The site on this DUF3828 domain-containing protein from Bacteroides posed a mixed chemical problem. Its helices displayed aromatic rings, while the adjoining loops offered exposed backbone, charged groups and scattered nonpolar side chains. A binder had to cover the greasy surfaces without leaving polar groups buried and unpaired.

Target sequence: MKKILFLYIIHLGFALQSIQIQACCLEDNTKTIQFIKDFYANYVFGTKNYVPAVKKHCTAKLQKQLKDKYEFDGEGYAIWNFRTGTLQDGPNDISKVTSVVALGNGLYKVSFIDMGIKGNRTLKIIYVNGTLKFDAIK

Starting minibinder, 90 residues: GLVEDFEKKIEEYEKLADYLLENKDTEEGKKLLLAYHNLIYRIVHHKKHAKEKAEKSEGEEKEKYKELKKKLKELMKQAMEDQKEFKAAL

All structures and outcomes described here were predicted by computation, and none was tested at the bench.

The binder's second helix lay across target Trp80, Arg83 and Met115, and its third helix reached target Glu71, Phe72 and Tyr77. Each mutant was made from the best design so far, the incumbent, and compared with it.

## p.Tyr41Glu

Modelling p.Tyr41Glu suggested poorer binding to the target. Binder Tyr41, on the second helix, had rested against target Trp80, Arg83 and Met115 and hydrogen-bonded to the Thr84 backbone. The mutant could not be placed reliably, perhaps because a carboxylate was a poor replacement for a buried ring.

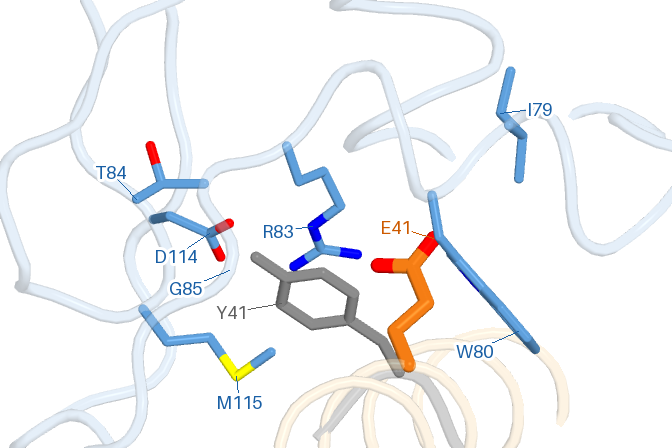
The p.Tyr41Glu mutant laid onto the incumbent's pose, with the old side chain gray, the new one orange and target residues, including Trp80, Arg83 and Met115, blue. Throughout, dashed lines are the polar contacts of just the one model drawn; some don't hold up in repeat predictions, and the text doesn't count them.

## p.Tyr41Ile

Against the target, p.Tyr41Ile was predicted to perform worse than the incumbent. Again no dependable complex emerged. Isoleucine was nonpolar but lacked tyrosine's flat face and hydroxyl, so hydrophobicity alone appeared insufficient here.

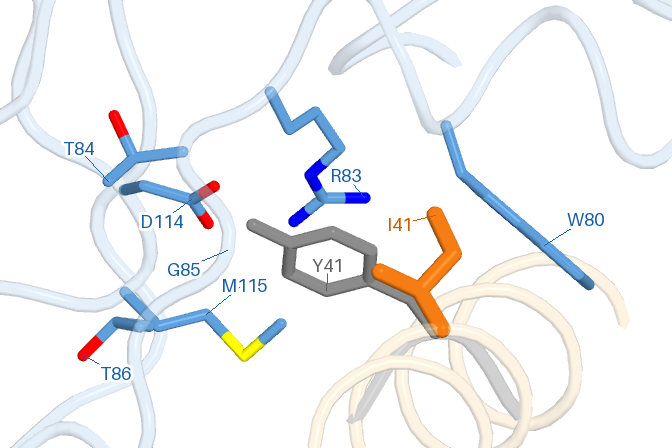
The p.Tyr41Ile mutant overlaid on the incumbent's pose, near target Trp80, Arg83 and Thr84.

## p.Arg42Phe

The computed effect of p.Arg42Phe was reduced target engagement. Binder Arg42, on the second helix, had lain against target Asp89 and Met115, whereas the mutant's placement was uncertain. A ring might have suited the methionine, but it offered the aspartate no complementary charge.

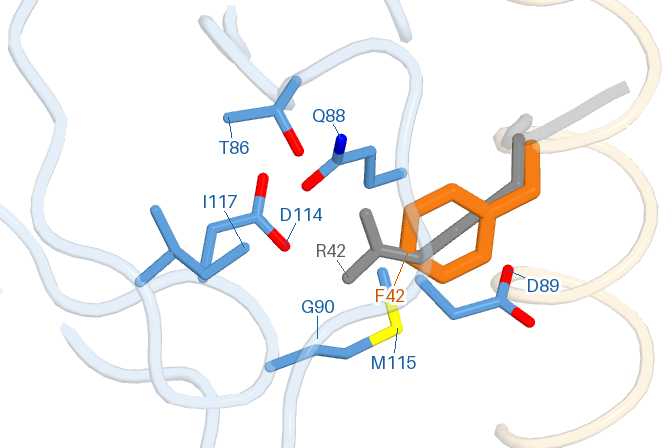
The p.Arg42Phe substitution with target Gln88, Asp89 and Met115.

## p.Arg42Val

In the model, p.Arg42Val seemed to hurt binding. This mutant also lacked a trustworthy binding arrangement. With both a large and a small nonpolar replacement disfavored, arginine's charge or hydrogen bonding probably mattered near target Asp89.

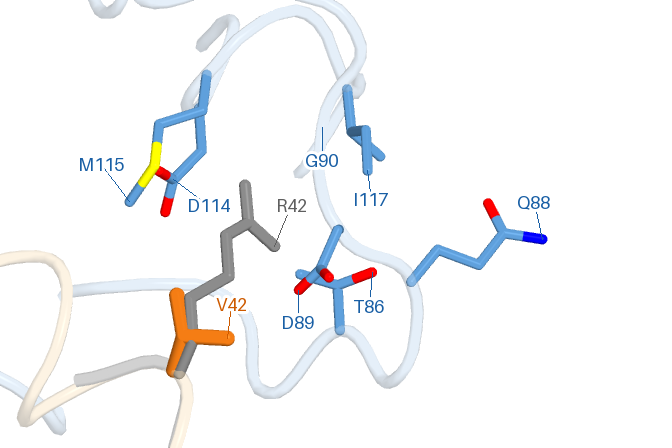
The p.Arg42Val mutant superimposed on the incumbent's pose, beside target Asp89 and Met115.

## p.Lys48Phe

With p.Lys48Phe, predicted binding moved sharply upward, and the mutant became the incumbent. Binder Lys48, on the second helix, had made no lasting target contact. Phenylalanine settled against target Lys69, plausibly covering its hydrocarbon stem while removing a nearby like charge. Elsewhere, binder Lys9 gained a salt bridge and Tyr13 a hydrogen bond to target Asp89, and binder His37 bonded to the target Tyr43 backbone.

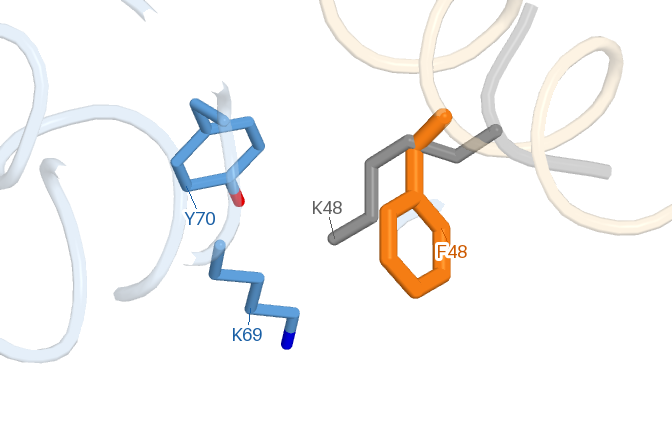
The p.Lys48Phe substitution beside target Lys69 and Tyr70.

## p.His49Leu

Evaluating p.His49Leu suggested weaker predicted binding. Binder His49, on the second helix, had leaned on target Leu87, which the new leucine only grazed. Binder Phe48 gained contact with target Tyr70, but binder Arg42 lost a hydrogen bond to the target Asp89 backbone. Shape apparently counted for more than pairing two nonpolar residues.

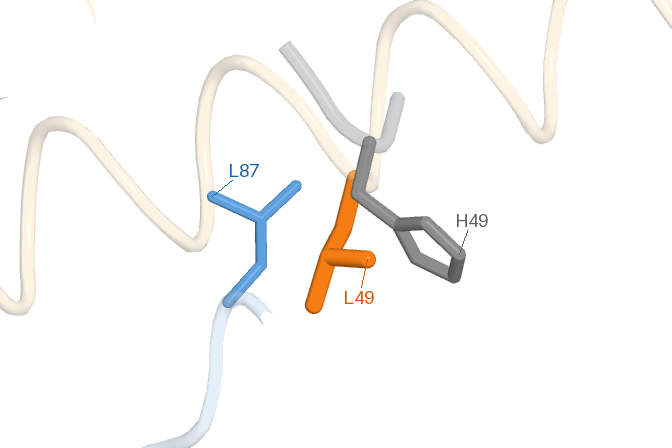
The p.His49Leu substitution next to target Leu87.

## p.His37Gly + p.Tyr41Trp

The p.His37Gly + p.Tyr41Trp mutant was predicted to perform far worse than the incumbent. Binder His37, on the second helix, had bonded to the backbone of target Tyr43 and Val44 and touched Tyr50 and Trp80; glycine kept none of this. Binder Trp41 still met target Trp80, Arg83 and Met115, but lacked tyrosine's bonds to the Thr84 and Gly85 backbone. Either substitution, or both, could have been responsible.

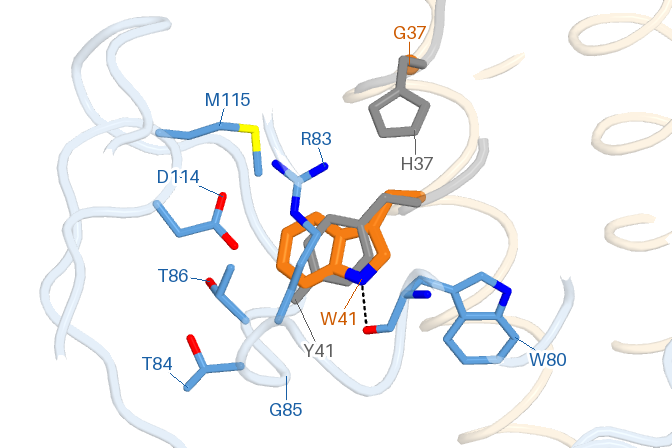
The p.His37Gly + p.Tyr41Trp mutant near target Trp80, Arg83, Thr84 and Met115.

## p.Leu34Met

Modelled target engagement was reduced by p.Leu34Met. On the second helix, binder Leu34 had touched target Thr47, and methionine extended this to Phe45 and Gly46. However, binder Tyr41, Arg42 and His46 lost contacts with target Gly85, Asp89 and Leu87, respectively. The local gain may have cost the fit further along the helix.

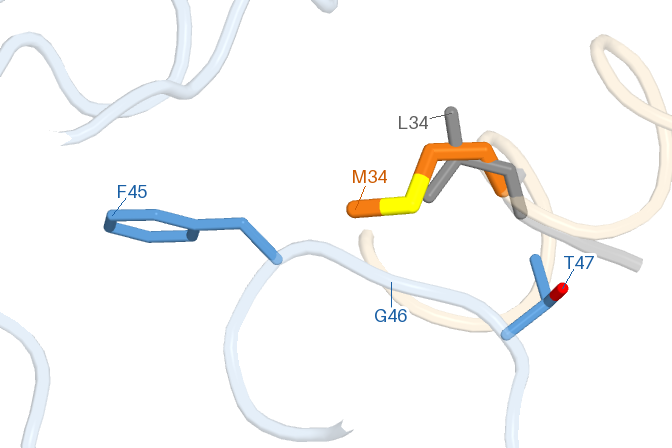
The p.Leu34Met substitution alongside target Phe45, Gly46 and Thr47.

## p.Val44Ala

The p.Val44Ala substitution seemed to hurt computed binding. Binder Val44, on the second helix, had spanned target Tyr70 and Trp80, while alanine reached only Trp80 and probably left the aromatic patch underfilled. Although binder Phe48 picked up target Tyr70, more distant contacts with target Asp89 and Thr47 disappeared.

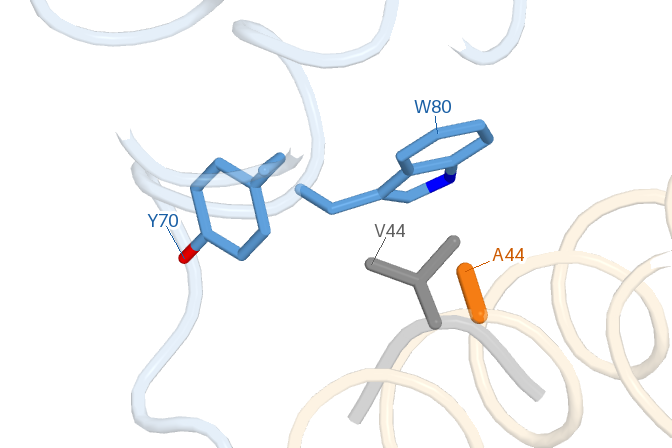
The p.Val44Ala substitution with target Tyr70 and Trp80.

## p.Leu33Lys + p.Arg42Tyr

For p.Leu33Lys + p.Arg42Tyr, the direction of predicted binding was steeply downward. On the second helix, binder Leu33 had touched target Thr47, and binder Arg42 had held target Asp89 through a salt bridge and a backbone hydrogen bond. No convincing complex was obtained. This agreed with the earlier arginine replacements, though the lysine's share could not be separated.

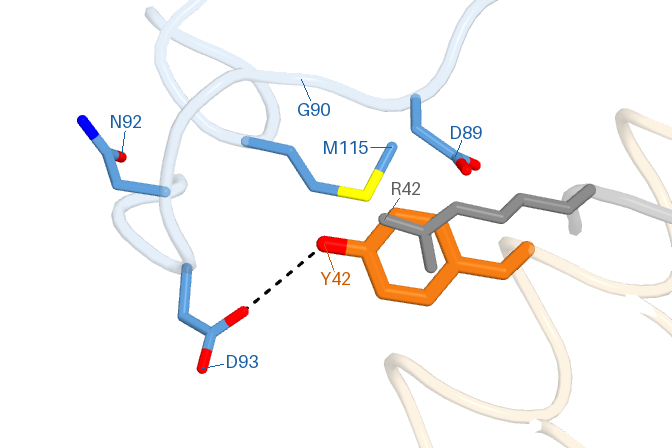
The p.Arg42Tyr substitution near target Asp89, Gly90 and Met115.

## p.His37Tyr + p.Phe48Glu

Modelling p.His37Tyr + p.Phe48Glu suggested much poorer binding. Binder Tyr37 preserved the backbone bonds to target Tyr43 and Val44 but left Tyr50. Binder Glu48 touched target Tyr70 instead of Lys69, and contacts with target Asp89 and Glu71 were lost elsewhere. Trading a ring for an acid near an acidic loop was a plausible cause, but neither substitution was tested alone.

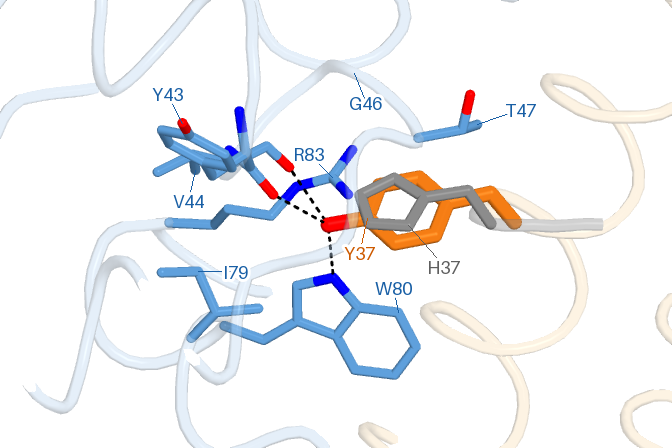
The p.His37Tyr substitution among target Tyr43, Val44, Thr47 and Trp80.

## p.Met80Ile

Against the target, p.Met80Ile was predicted to perform on par with the incumbent. Binder Met80, on the third helix, had contacted target Phe72, and isoleucine reached both Phe72 and Trp80. Either nonpolar side chain seemed adequate beside these rings, and methionine stayed.

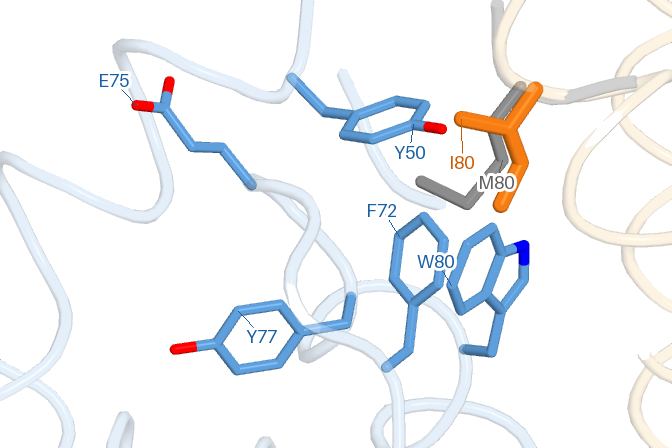
The binder's p.Met80Ile substitution with target Phe72, Tyr77 and Trp80.

## p.Leu34His + p.Lys69Gly

The computed effect of p.Leu34His + p.Lys69Gly was greatly reduced engagement. Binder His34 exchanged leucine's packing on target Thr47 for backbone hydrogen bonds to Phe45 and Asp93. On the third helix, glycine removed binder Lys69's salt bridge to target Glu71 and may also have loosened the helix. Contacts with target Asp89 and Phe72 were lost too, and the cause remained unresolved.

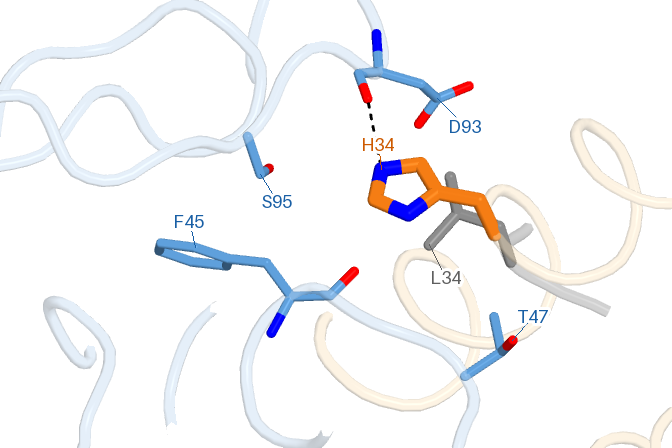
The p.Leu34His substitution near target Phe45, Thr47 and Asp93.

## p.Lys87Ile

In the model, p.Lys87Ile seemed to help binding, and it was carried forward. Binder Lys87, in a loop near the chain's end, had only brushed target Asn49. Isoleucine nestled against Asn49 and Tyr50. That packing apparently outweighed the loss of polar links from binder Lys9, Tyr13 and Arg42 to target Asp89.

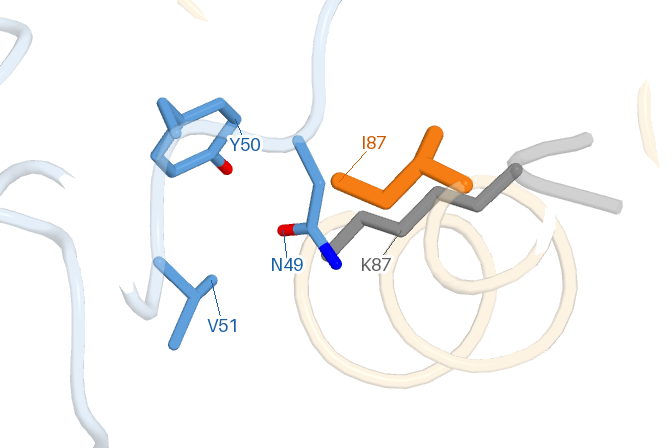
The p.Lys87Ile substitution beside target Asn49, Tyr50 and Val51.

## p.His45Val + p.Ile87Lys

With p.His45Val + p.Ile87Lys, predicted binding moved upward, giving a new incumbent. On the second helix, binder Val45 kept histidine's packing against target Gly85 and Leu87 but gave up the Gly85 backbone bond and the Thr86 contact. The restored binder Lys87 had no stable partner. Binder Phe6 gained target Leu87, binder Lys9 regained target Asp89, and binder Arg42 left target Met115 and bonded to the Thr86 backbone.

Because the reversion left valine as the only difference from the p.Lys48Phe incumbent, the gain over that design belonged to p.His45Val. Its compact shape may have let the target loop settle more comfortably.

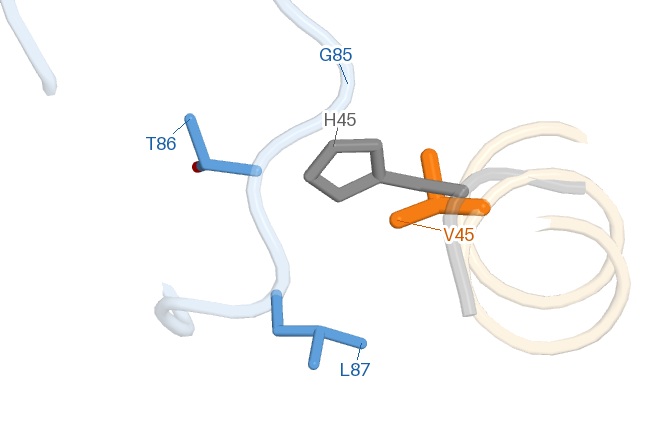
The p.His45Val substitution against target Gly85, Thr86 and Leu87.

## p.Gln83Val

Evaluating p.Gln83Val suggested far weaker predicted binding. Binder Gln83, on the third helix, had hydrogen-bonded to target Tyr50, whereas valine made no persistent contact. Binder His37 and Arg42 also lost backbone bonds to target Tyr43 and Gln88, respectively. The long polar side chain probably helped to position the wider interface.

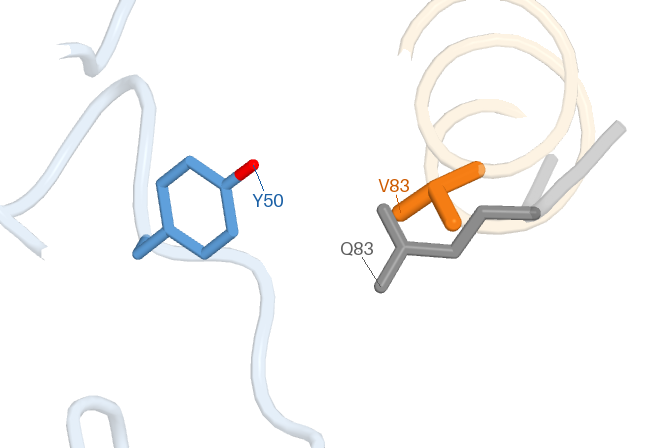
The p.Gln83Val substitution with target Tyr50.

## p.Lys51Gln

The p.Lys51Gln mutant was expected to perform about as well as the incumbent and was not kept. Binder Lys51, on the second helix, had rested against target Glu71, while glutamine bonded to the target Lys69 backbone. One interaction seemed to compensate for the other.

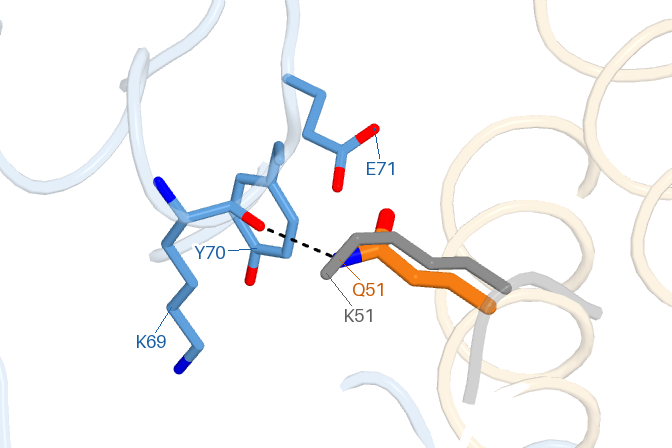
The p.Lys51Gln substitution near target Lys69, Tyr70 and Glu71.

## p.Ile40Leu

The modelled effect of p.Ile40Leu was reduced target engagement. Both side chains touched target Trp80 from the second helix, so the local contacts did not explain the result. Binder Lys87 gained target Thr47 and Asn49, but binder Phe6, Lys9 and Arg42 lost contacts along target Leu87 to Asp89, hinting at a shifted fit.

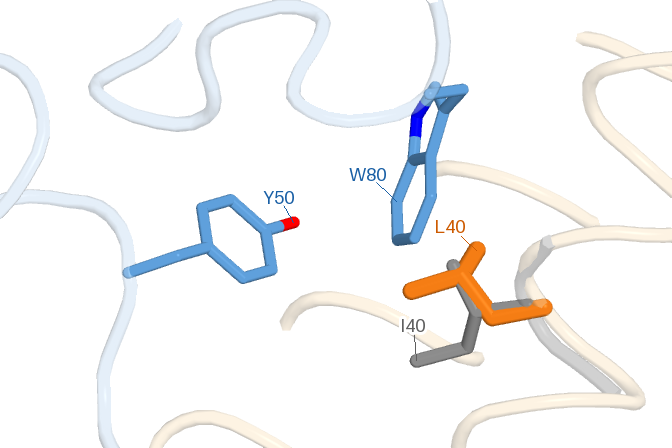
The p.Ile40Leu substitution beside target Tyr50 and Trp80.

## The design and its target

The best design carried p.His45Val + p.Lys48Phe. It was predicted to bind far better than the start, and its interface was modelled with confidence.

Final sequence: GLVEDFEKKIEEYEKLADYLLENKDTEEGKKLLLAYHNLIYRIVVHKFHAKEKAEKSEGEEKEKYKELKKKLKELMKQAMEDQKEFKAAL

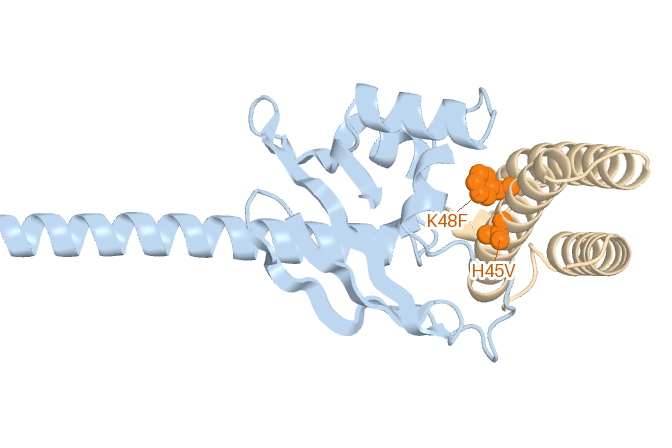
The whole final complex, with the target pale blue, the binder pale orange and the side chains of p.His45Val + p.Lys48Phe as orange spheres.

The predictions favored a second helix closely fitted around target Trp80. At its center were binder Ile40 and Val44, both branched and nonpolar, and Tyr41, whose ring and hydroxyl combined packing with backbone bonding. Binder His37 played a similar dual role, though it was never changed alone. An aromatic ring was preferred at binder position 48, against target Lys69 and Tyr70.

Along the target loop from Gly85 to Asp89, the models favored arginine at binder position 42, compact valine at 45 and histidine at 49. On the third helix, they favored polar Gln83 as a partner for target Tyr50. Binder positions 51 and 80 tolerated the substitutions tried, while isoleucine at 87 helped but was never combined with Val45.

The changes to avoid, according to these predictions, were removing the ring at binder position 41, placing a nonpolar residue at 42 or 83, and shrinking 44. Even conservative swaps at 34 and 40 were disfavored, so a new local contact had to be weighed against what changed across the rest of the interface.